Engineering an antibody Fv against a DUF370 domain-containing protein

The target was a DUF370 domain-containing protein from Bacillota.

Target sequence: MYLHLGGDRLVLLSQVVAIMEAGSSAMRAYAARAEAEGKLDPCRDGQVHAYVVTRDRVYASAISAATLQRRAVLAGRGLLNEG

Starting Fv, numbered sequentially along each chain: VH: EVQLQQSGPELVQPGASVKISCKTSGYTLNIYFMHWVKQSHGKSLEWIGGIGLDVDVTSYKQSFKDKATLTVDKSSSTAYMELNSLTSEDSAVYYCATTPYEYWGQGTLVTVSA VL: DILLTQSPAILSVSPGERVSFSCRASQSVDNRLHWFQQRINGSPRLLIEYASRLLSGIPSRFSGSGSGTDFTLTINSVESEDIADYYCQQSYSGVRTFGSGTKLEIK

In silico complex, binder last:
């Protein structure tokens, strides 16, 4: 099961630790430290609205945290991939 | 669009210090680090170090830890690199660049006269 | 530090030819390998990020491939405007490194 991040980017749902809304100073600091360690996968699709945290990487997404969280729930139940 | 404007060329004496500036305009939430890169005439690019724009993180290539000092003035959106104890080996063009999204300054020529 | 070895140092080709640039890392850098173009008197310009992601505004004749230790930048049909130095750079570790570069010449 995959979570779609936009811009042809995918993550295995089983690797997702958290989905965080962008914009807080705490999230900016977290993303900056991930970038410093070579772990940030940046978004080029527009303004960043969310970060998807995995064990190995932090993925920036132009898709809202709420939408990504819903997609993760639906993918975990097999509903998102019924197409 | 993000633009990086570097301070002008420097002609300095051996043993002196120089401080190069890199001013950011068009800043966005998505840019986290300013990096500095050395390019001696006719040679490859060499990463010096990087500094967080909004976080207290600074890293250096080991060979530059005693040569370069990176700072940021957040109020003016300006990053600085100070090079100390200059020798002819320090003569180069120095670039600032952001990550992610790799916006680059125009370069600052430093010439250390004999 | 992760060493990036670029070969050859100079590529000399005719217009319209296909050319490939090699970059080899001393250890795996996953897909955290990026390609830059630098024309004479210019700043470096990012062409490809994360091994294969072509940046908007870069001609489609440019492509990148590879993962781990072996990476290739390809220009399908070389044009005169492609005369430049080409560098690979890794962002896998906190200490970033560049390759020594490959100079592209057009005959």
């Amino acid at each position: 099961m995959y979570l779609h991040l936009g811009g042809d980017r995918l993550v295995l749902l089983s690797q997702v630790v958290a989905i965080m809304e962008a914009g807080s100073s705490a999230m900016r600091a977290y993303a900056a430290r991930a970038e410093a360690e070579g772990k940030l996968d940046p978004c080029r699709d527009g303004q960043v609205h969310a970060y998807v945290v995995t064990r190995d990487r932090v993925y920036a997404s132009a898709i809202s945290a709420a939408t990504l969280q819903r997609r993760a729930v639906l993918a975990g139940r097999g509903l998102l991939n019924e197409g | 669009e993000v633009q990086l404007q570097q301070s002008g060329p420097e002609l300095v004496q051996p043993g002196a210090s120089v401080k190069i500036s890199c001013k950011t305009s068009g800043y966005t939430l998505n840019i986290y680090f300013m990096h500095w890169v050395k390019q001696s005439h006719g040679k490859s690019l060499e990463w010096i170090g990087g500094i967080g724009l909004d976080v207290d993180v600074t890293s250096y290539k080991q060979s530059f830890k005693d040569k370069a000092t990176l700072t940021v003035d957040k109020s003016s959106s300006t990053a600085y690199m100070e090079l100390n104890s200059l020798t002819s080996e320090d003569s180069a063009v120095y670039y600032c660049a952001t990550t992610p999204y790799e916006y680059w300054g125009q370069g600052t020529l430093v010439t250390v006269s004999a | 530090d992760i060493l990036l070895t670029q070969s050859p140092a100079i590529l000399s080709v005719s217009p319209g030819e296909r050319v490939s640039f090699s970059c080899r890392a001393s250890q795996s850098v996953d897909n955290r390998l990026h390609w830059f173009q630098q024309r004479i008197n210019g700043s470096p310009r990012l062409l490809i990020e994360y091994a294969s992601r072509l940046l908007s505004g870069i001609p489609s004749r440019f492509s990148g491939s590879g993962s781990g230790t072996d990476f290739t930048l390809t220009i399908n049909s070389v044009e005169s405007e492609d005369i430049a130095d080409y560098y690979c750079q890794q962002s896998y570790s906190g200490v970033r490194t560049f390759g020594s570069g490959t100079k592209l010449e057009i005959k």

All structures and binding effects described here were computed, and none was measured.

The first step was H:p.Leu29Asp/L:p.Leu55Met (H: and L: mark the binder's heavy and light chains; target residues have no prefix). The H:Leu29 backbone had hydrogen-bonded to Arg28, and L:Leu55 had rested against Arg44. The pair was predicted to leave binding about unchanged, so the starting Fv remained the working design. Both contacts survived and H:Asp29 added a hydrogen bond to Gln47, perhaps offset by lost light-chain contacts with Leu40, Asp41 and Pro42.

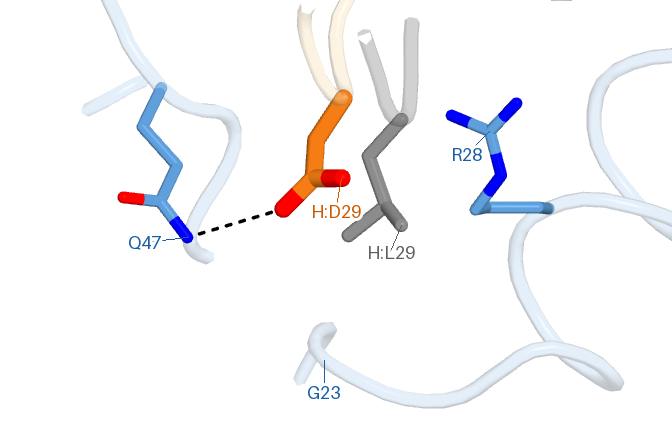
H:p.Leu29Asp, with the old side chain gray, the new one orange, and target Gly23, Arg28 and Gln47 blue. Only one of the repeated predictions is pictured each time, with dashes for its possible hydrogen bonds; only those that persist from model to model count as bonds in the text.

The binder was next changed by H:p.Val57Tyr, at a valine that had only grazed Arg33 and Ala36. What followed was a predicted impairment of binding. The tyrosine packed against both helix residues, so more contact was no guarantee of improvement; the ring may have been awkward to accommodate.

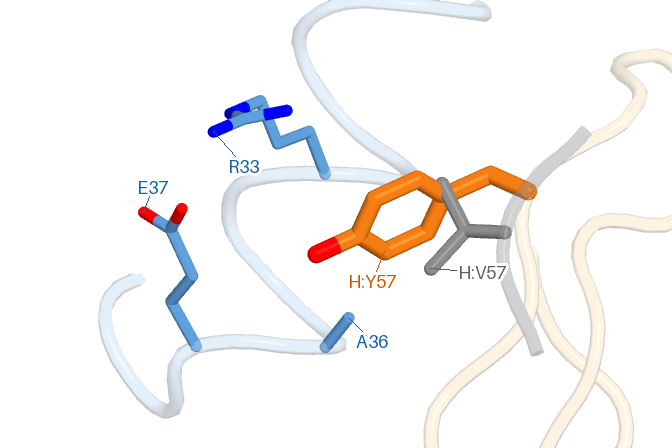
H:p.Val57Tyr beside target Arg33, Ala36 and Glu37.

In H:p.Tyr27Asp/H:p.Val57Trp/L:p.Glu49Asp, the same valine was replaced along with H:Tyr27, which had no lasting target contact, and the framework residue L:Glu49, which paired with Arg44. These swaps made for a worse predicted binder. L:Asp49 kept the salt bridge and H:Trp57 lay against Ala32 and Arg33, but light-chain bonds to Leu40 and Asp41 disappeared. A poor tolerance for large rings at H:57 would fit both this step and the previous one.

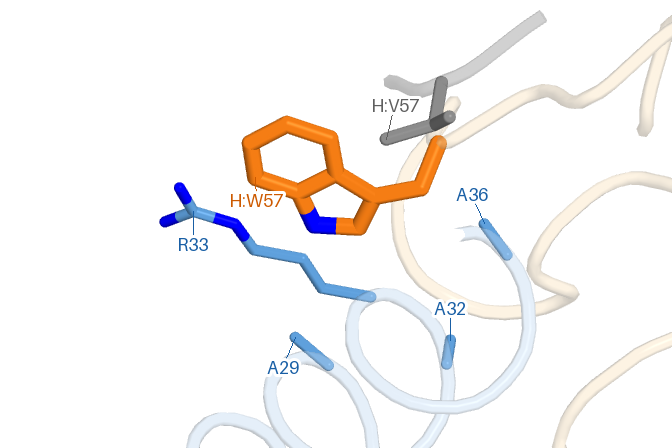
H:p.Val57Trp beside target Ala29, Ala32, Arg33 and Ala36.

The step H:p.Phe33Asp/H:p.Pro100Ser/H:p.Tyr101Glu altered CDR-H1 and CDR-H3. H:Phe33 had covered Ala32, Glu35 and Ala36, H:Pro100 had touched Leu40 and Pro42, and H:Tyr101 had engaged Cys43 and Arg44. The computed verdict was a far worse binder. The variant could not be placed reliably on the target, leaving its contacts unknown. Removing nonpolar surface while putting a carboxylate near Glu35 was a plausible cause.

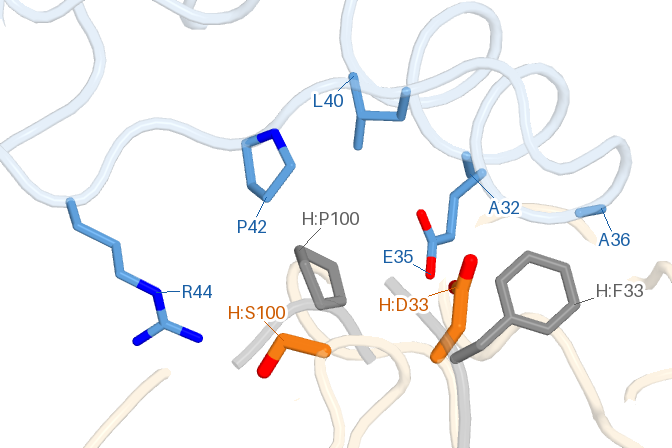
H:p.Phe33Asp/H:p.Pro100Ser laid onto the earlier design's pose, with target Ala32, Glu35, Ala36, Leu40 and Pro42.

Before H:p.Asn30Ser/L:p.Tyr92His/L:p.Arg96Phe, H:Asn30 had rested on Val48, L:Tyr92 had brushed Glu37, Gly38 and Arg57, and L:Arg96 had held Glu35 by both side chain and backbone. Compared with the working design, the swaps produced much looser predicted binding. H:Ser30 lost steady contact, L:His92 stayed peripheral, and L:Phe96 lay against Gly38. Phenylalanine offers neither charge nor a side-chain hydrogen-bond donor, which probably contributed, as may the lost bond between H:Tyr32 and Tyr51.

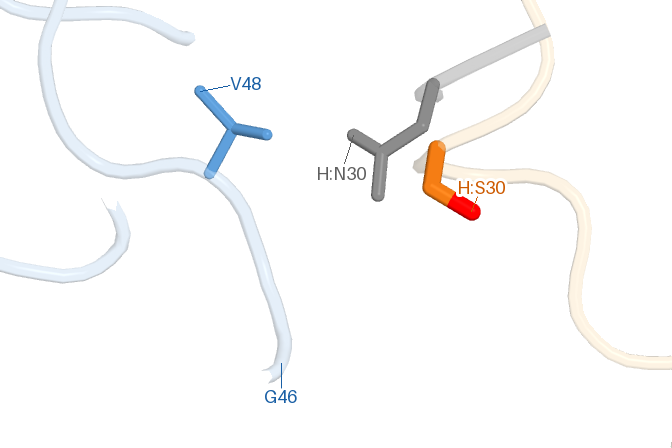
H:p.Asn30Ser beside target Gly46 and Val48.

Next came H:p.Leu29Phe/L:p.Leu55Lys/L:p.Gly94Ser. The leucines had contacted Arg28 and Arg44, respectively, while the glycine had skimmed Ala36. The combination was predicted to weaken binding. H:Phe29 lost the backbone bond to Arg28, L:Lys55 no longer held Arg44, and L:Ser94 remained marginal. The ring may have displaced the loop, and lysine was probably an unwelcome neighbor for a positively charged arginine.

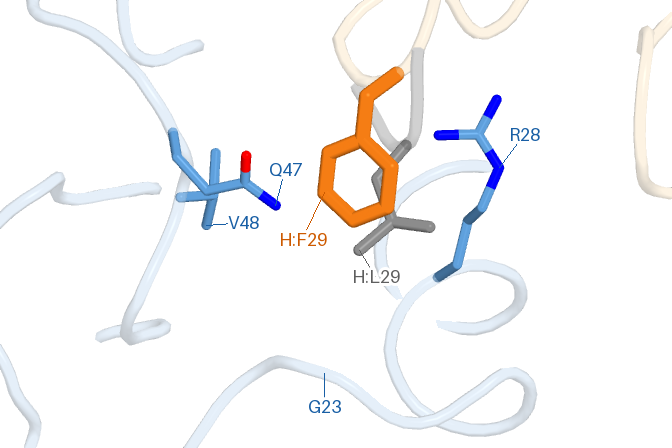
H:p.Leu29Phe beside target Arg28, Gln47 and Val48.

The working design, still the starting Fv, was changed by H:p.Leu29Ser/H:p.Phe33Leu/H:p.Glu102Gly. H:Leu29 had bonded to Arg28, H:Phe33 had covered the target helix, and H:Glu102 had made no stable contact. What followed was a predicted enhancement of binding, and all three swaps were carried forward. H:Ser29 kept its Arg28 bond and added hydrogen bonds to the Gly46 and Val48 backbones, while H:Leu33 still packed against Glu35 and Ala36. A small polar residue may have let CDR-H1 settle closer, outweighing lost light-chain salt bridges to Glu35 and Asp41, but no swap was tested alone.

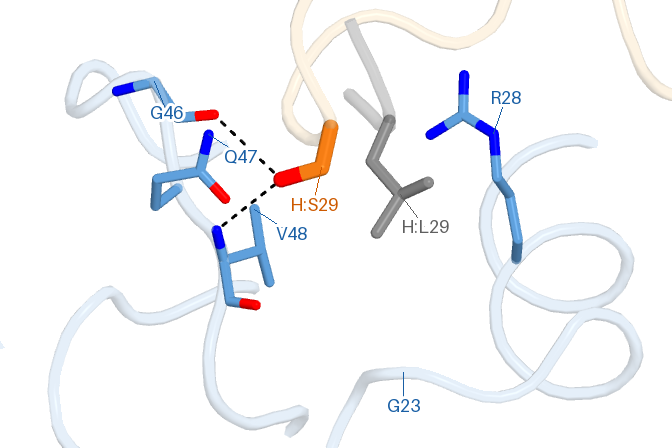
H:p.Leu29Ser beside target Arg28, Gly46 and Val48.

The swap H:p.Pro100Gln replaced a CDR-H3 proline that now leaned on Arg44. It made for a better predicted binder and joined the working design. The glutamine packed against Pro42, and the neighboring H:Thr99 backbone gained a hydrogen bond to Arg44, although H:Thr28 and H:Ser29 let go of Gly46. Proline restricts backbone geometry, so removing it probably allowed the loop to fit the target better.

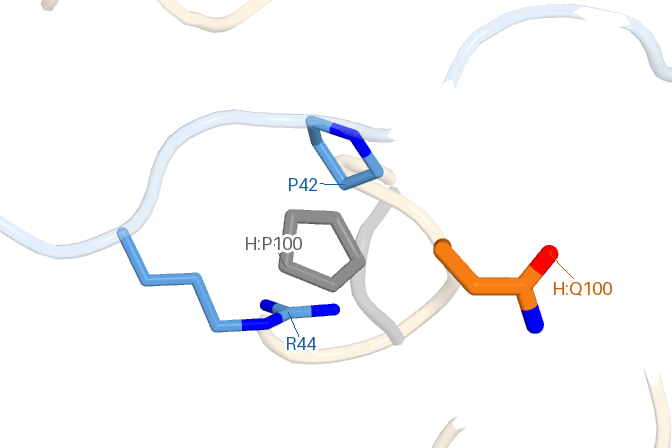
H:p.Pro100Gln beside target Pro42 and Arg44.

The following step was H:p.Asn30Met/H:p.Tyr32Phe/H:p.Val55Ile. H:Asn30 had hydrogen-bonded to the Cys43 backbone, and H:Val55 had touched Ala29 and Ala32. H:Tyr32 had nestled among Arg28, Ala31, Ala32 and Leu40 while bonding to Tyr51. The prediction was a worse binder. H:Met30 lay along Cys43, Arg44 and Gly46, H:Phe32 preserved the ring packing, and H:Ile55 reached Arg28. The hydrogen bonds to Cys43 and Tyr51 were gone, however, and nonpolar contact apparently could not replace them.

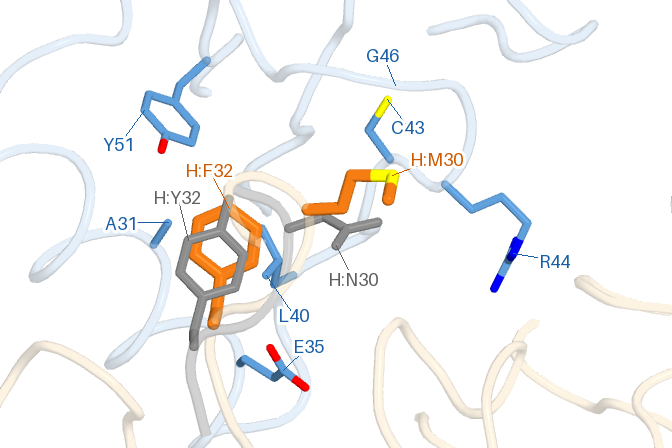
H:p.Asn30Met/H:p.Tyr32Phe among target Ala31, Leu40, Cys43, Arg44 and Tyr51.

In H:p.Tyr27His/H:p.His35Arg, both old residues had been making hydrogen bonds, H:Tyr27 to Arg28 and H:His35 to Glu35. Relative to the working design, the pair produced far looser modelled binding. H:His27 only brushed Gln47, while H:Arg35 and L:Arg96 each formed a salt bridge with Glu35. Packing against Tyr51 and Pro42 diminished, suggesting that the long arginine disturbed its surroundings, though the lost Arg28 bond could also have mattered.

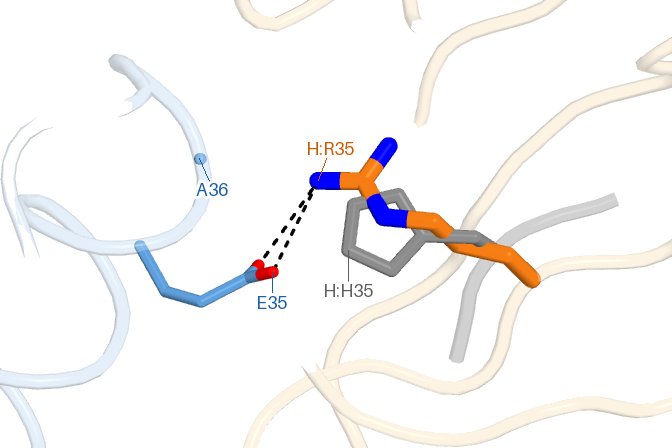
H:p.His35Arg beside target Glu35 and Ala36.

The step H:p.Leu33Phe/H:p.Gln100Pro/L:p.Val95Pro restored two starting residues and put a proline in CDR-L3. H:Leu33 had touched Glu35 and Ala36, H:Gln100 had touched Pro42, and L:Val95 had no regular partner. It was predicted to weaken binding greatly. The restored residues kept those contacts, but the H:Thr99 backbone bond to Arg44 vanished, and H:Tyr32 and H:Val55 left Ala32. This fitted the idea that proline at H:100 constrained the loop, although either other swap might have shared the blame.

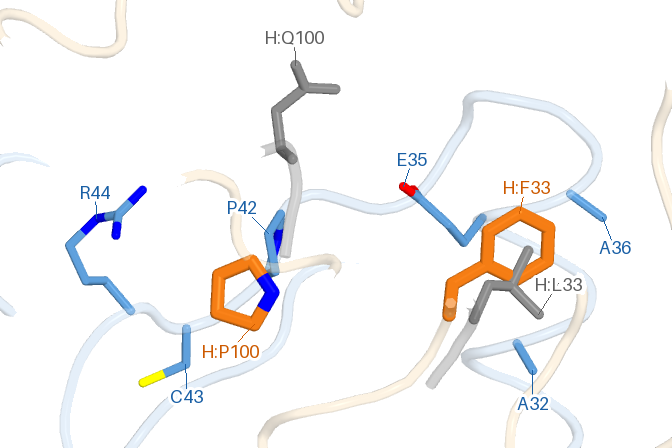
H:p.Leu33Phe/H:p.Gln100Pro among target Glu35, Ala36, Pro42 and Arg44.

The binder was then changed by H:p.Asn30Val alone, at the asparagine bonded to the Cys43 backbone. The computed consequence was impaired binding. Valine still touched Cys43 but made no hydrogen bond, and L:Tyr50 slipped off Pro42. Together with the serine and methionine variants, this suggested that the position suited an amide with asparagine's reach.

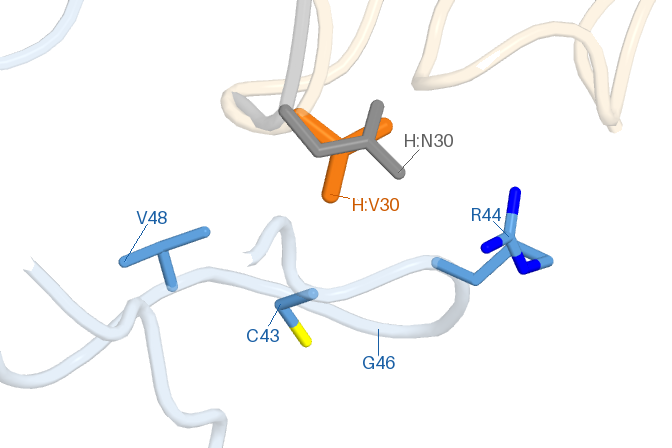
H:p.Asn30Val beside target Cys43, Arg44, Gly46 and Val48.

The swap L:p.Arg96Gly removed the CDR-L3 side chain that had hydrogen-bonded to the Glu35 backbone. It made for a worse predicted binder. Glycine made no lasting contact, and new heavy-chain contacts with Glu35 and Arg28 did not appear to compensate. As with phenylalanine earlier, the likely cost was the loss of a long donor able to reach carbonyls near the end of the target helix.

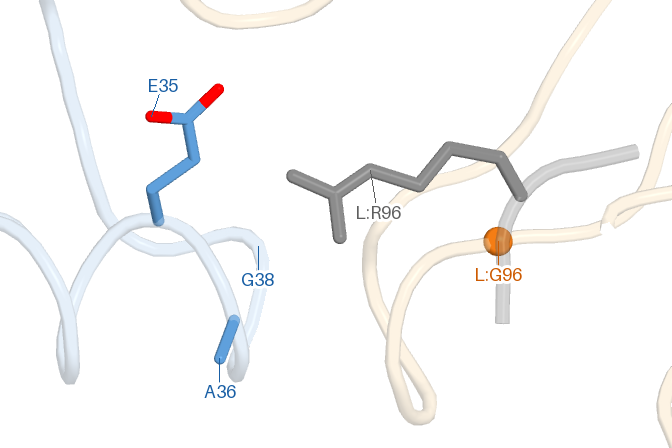
L:p.Arg96Gly beside target Glu35, Ala36 and Gly38.

Before H:p.Thr99Tyr/L:p.Tyr50Trp, both old residues had rested on Pro42, with the H:Thr99 backbone bonded to Arg44 and L:Tyr50 bonded to Asp41. The computed verdict was a better binder, and both swaps entered the working design. H:Tyr99 kept the backbone bond, packed against Arg44 and hydrogen-bonded to the Cys43 backbone. L:Trp50 retained a bond to Asp41 while spreading over Leu40 and Arg57. Larger aromatics with polar groups probably suited this loop by covering it without sacrificing hydrogen bonds, though their separate shares were unknown.

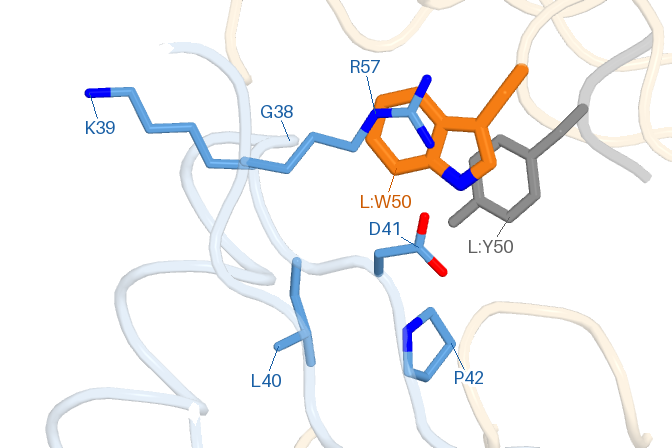
L:p.Tyr50Trp beside target Leu40, Asp41, Pro42 and Arg57.

Next, H:p.Leu33Arg/H:p.Tyr99Gln replaced the leucine lying on Ala32, Glu35 and Ala36 and the tyrosine holding Cys43 and Arg44. Compared with the working design, it produced looser predicted binding. H:Arg33 kept the packing and added a salt bridge to Glu35, but H:Gln99 left the target loop to touch Glu35, and H:Gln100 lost a bond to the Leu40 backbone. The new charge pairing probably could not repay the reduced hold on that loop.

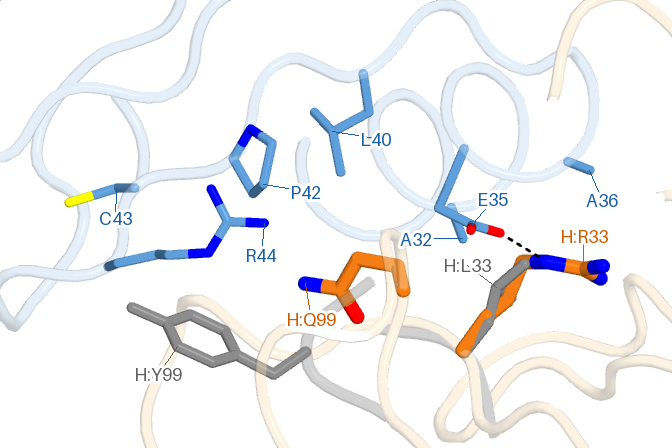
H:p.Leu33Arg/H:p.Tyr99Gln among target Ala32, Glu35, Ala36, Cys43 and Arg44.

In H:p.Tyr27Leu/H:p.Tyr32Glu/H:p.Val55Leu, H:Tyr27 by now had no stable contact, H:Tyr32 had filled its niche beside Tyr51, and H:Val55 had touched Arg28 and Ala29. The step was predicted to weaken binding. H:Leu27 stayed unengaged, and H:Leu55 kept only Ala29. H:Glu32 preserved the hydrogen bond to Tyr51 but lost packing against it and Arg28, and brought a negative charge near Glu35. Read alongside the phenylalanine variant, this hinted that H:32 needed both ring and hydroxyl.

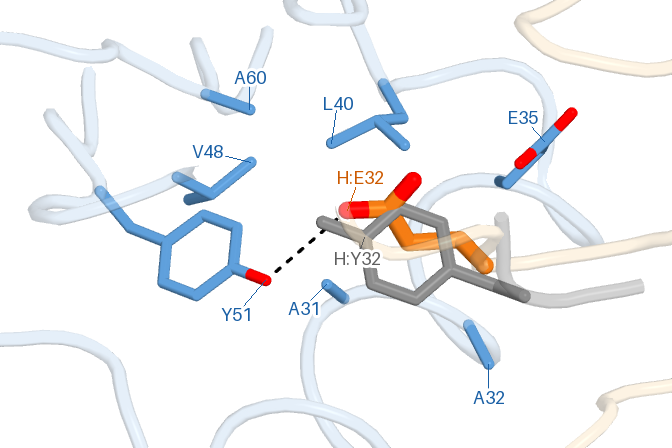
H:p.Tyr32Glu among target Ala31, Ala32, Glu35, Leu40 and Tyr51.

The binder was also changed by H:p.Ile31Asp/L:p.Asn31Asp. The H:Ile31 backbone had bonded to Arg28, and L:Asn31 had lightly touched Asp56 and Arg57. Essentially no net effect on binding was predicted, and the working design stood. H:Asp31 kept the backbone bond, though H:Asn30 lost its bond to Cys43. L:Asp31 formed a salt bridge with Arg57 but sat near Asp56, so attraction and repulsion may have cancelled.

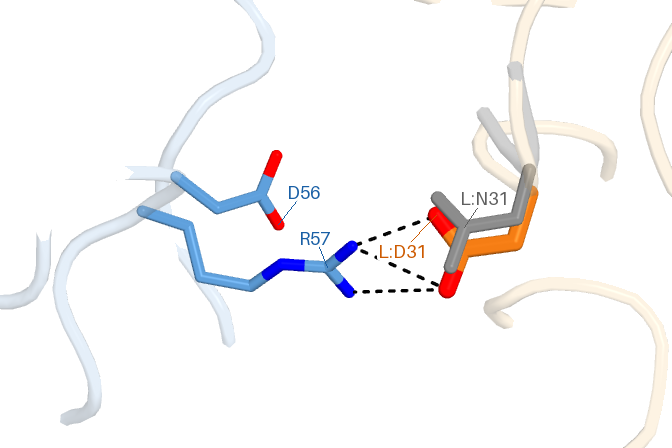
L:p.Asn31Asp beside target Asp56 and Arg57.

The step H:p.Tyr27Leu/H:p.Tyr99His replaced the unengaged H:Tyr27 and the tyrosine contacting Cys43 and Arg44. It made for a worse predicted binder. H:Leu27 again found no partner, while H:His99 kept the tyrosine's contacts and added a hydrogen bond to Arg44. A salt bridge between L:Arg32 and Asp56 was lost, but contacts at the swapped positions did not explain the result.

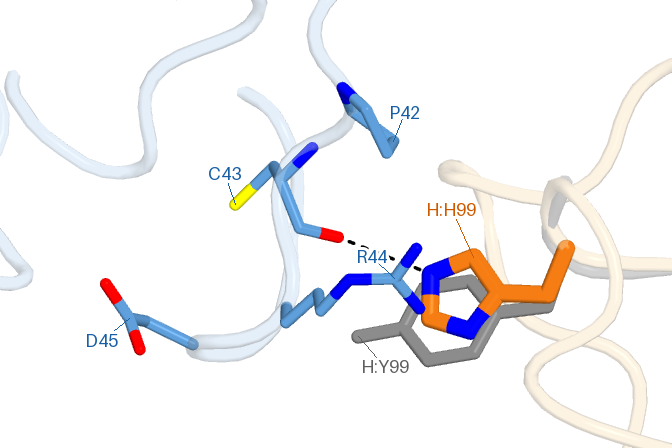
H:p.Tyr99His beside target Pro42, Cys43, Arg44 and Asp45.

The best design overall carried H:p.Leu29Ser/H:p.Phe33Leu/H:p.Thr99Tyr/H:p.Pro100Gln/H:p.Glu102Gly/L:p.Tyr50Trp. It was predicted to be a far better binder than the starting Fv, with a confidently modelled interface.

Final sequence: VH: EVQLQQSGPELVQPGASVKISCKTSGYTSNIYLMHWVKQSHGKSLEWIGGIGLDVDVTSYKQSFKDKATLTVDKSSSTAYMELNSLTSEDSAVYYCATYQYGYWGQGTLVTVSA VL: DILLTQSPAILSVSPGERVSFSCRASQSVDNRLHWFQQRINGSPRLLIEWASRLLSGIPSRFSGSGSGTDFTLTINSVESEDIADYYCQQSYSGVRTFGSGTKLEIK

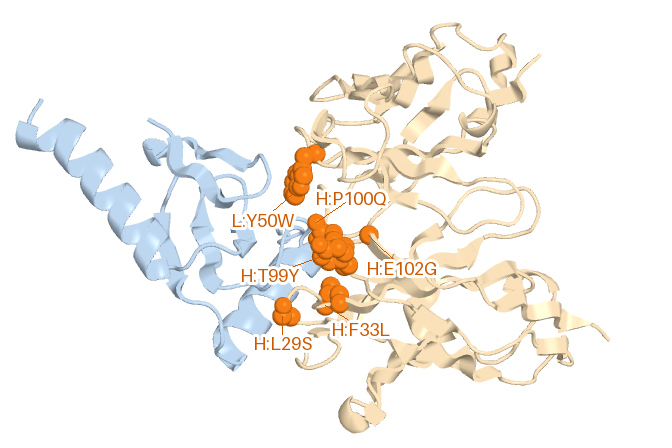
The whole final complex, with the target pale blue, the binder pale orange, and side chains that differ from the start as orange spheres.

Overall, the predictions favored a binder that held both the target helix around Arg28 to Ala36 and the loop from Leu40 to Arg44. On the helix, they favored tyrosine at H:32, packed and bonded to Tyr51, with modest aliphatic residues at H:33, H:55 and H:57 over the alanine-rich face. Around these, H:Asp54 and the backbone of the small H:Ser29 held Arg28, while H:His35 and L:Arg96 hydrogen-bonded to Glu35. On the loop, they favored amides at H:30 and H:100 and large hydrogen-bonding aromatics at H:99 and L:50, with L:Glu49 and L:Leu55 meeting Arg44 and L:Arg53 pairing with Asp41. Single swaps supported the preferences at H:30, H:57, H:100 and L:96; the others rested on combined swaps or modelled contacts alone.

The predictions disfavored proline at H:100, large rings at H:57, and removal of the hydrogen-bonding groups at H:30 or L:96. Combinations placing either an acid or an additional arginine near Glu35 also fared poorly. Added packing and new salt bridges were not enough by themselves, and the favored design combined close packing with hydrogen bonds to the target's exposed backbone.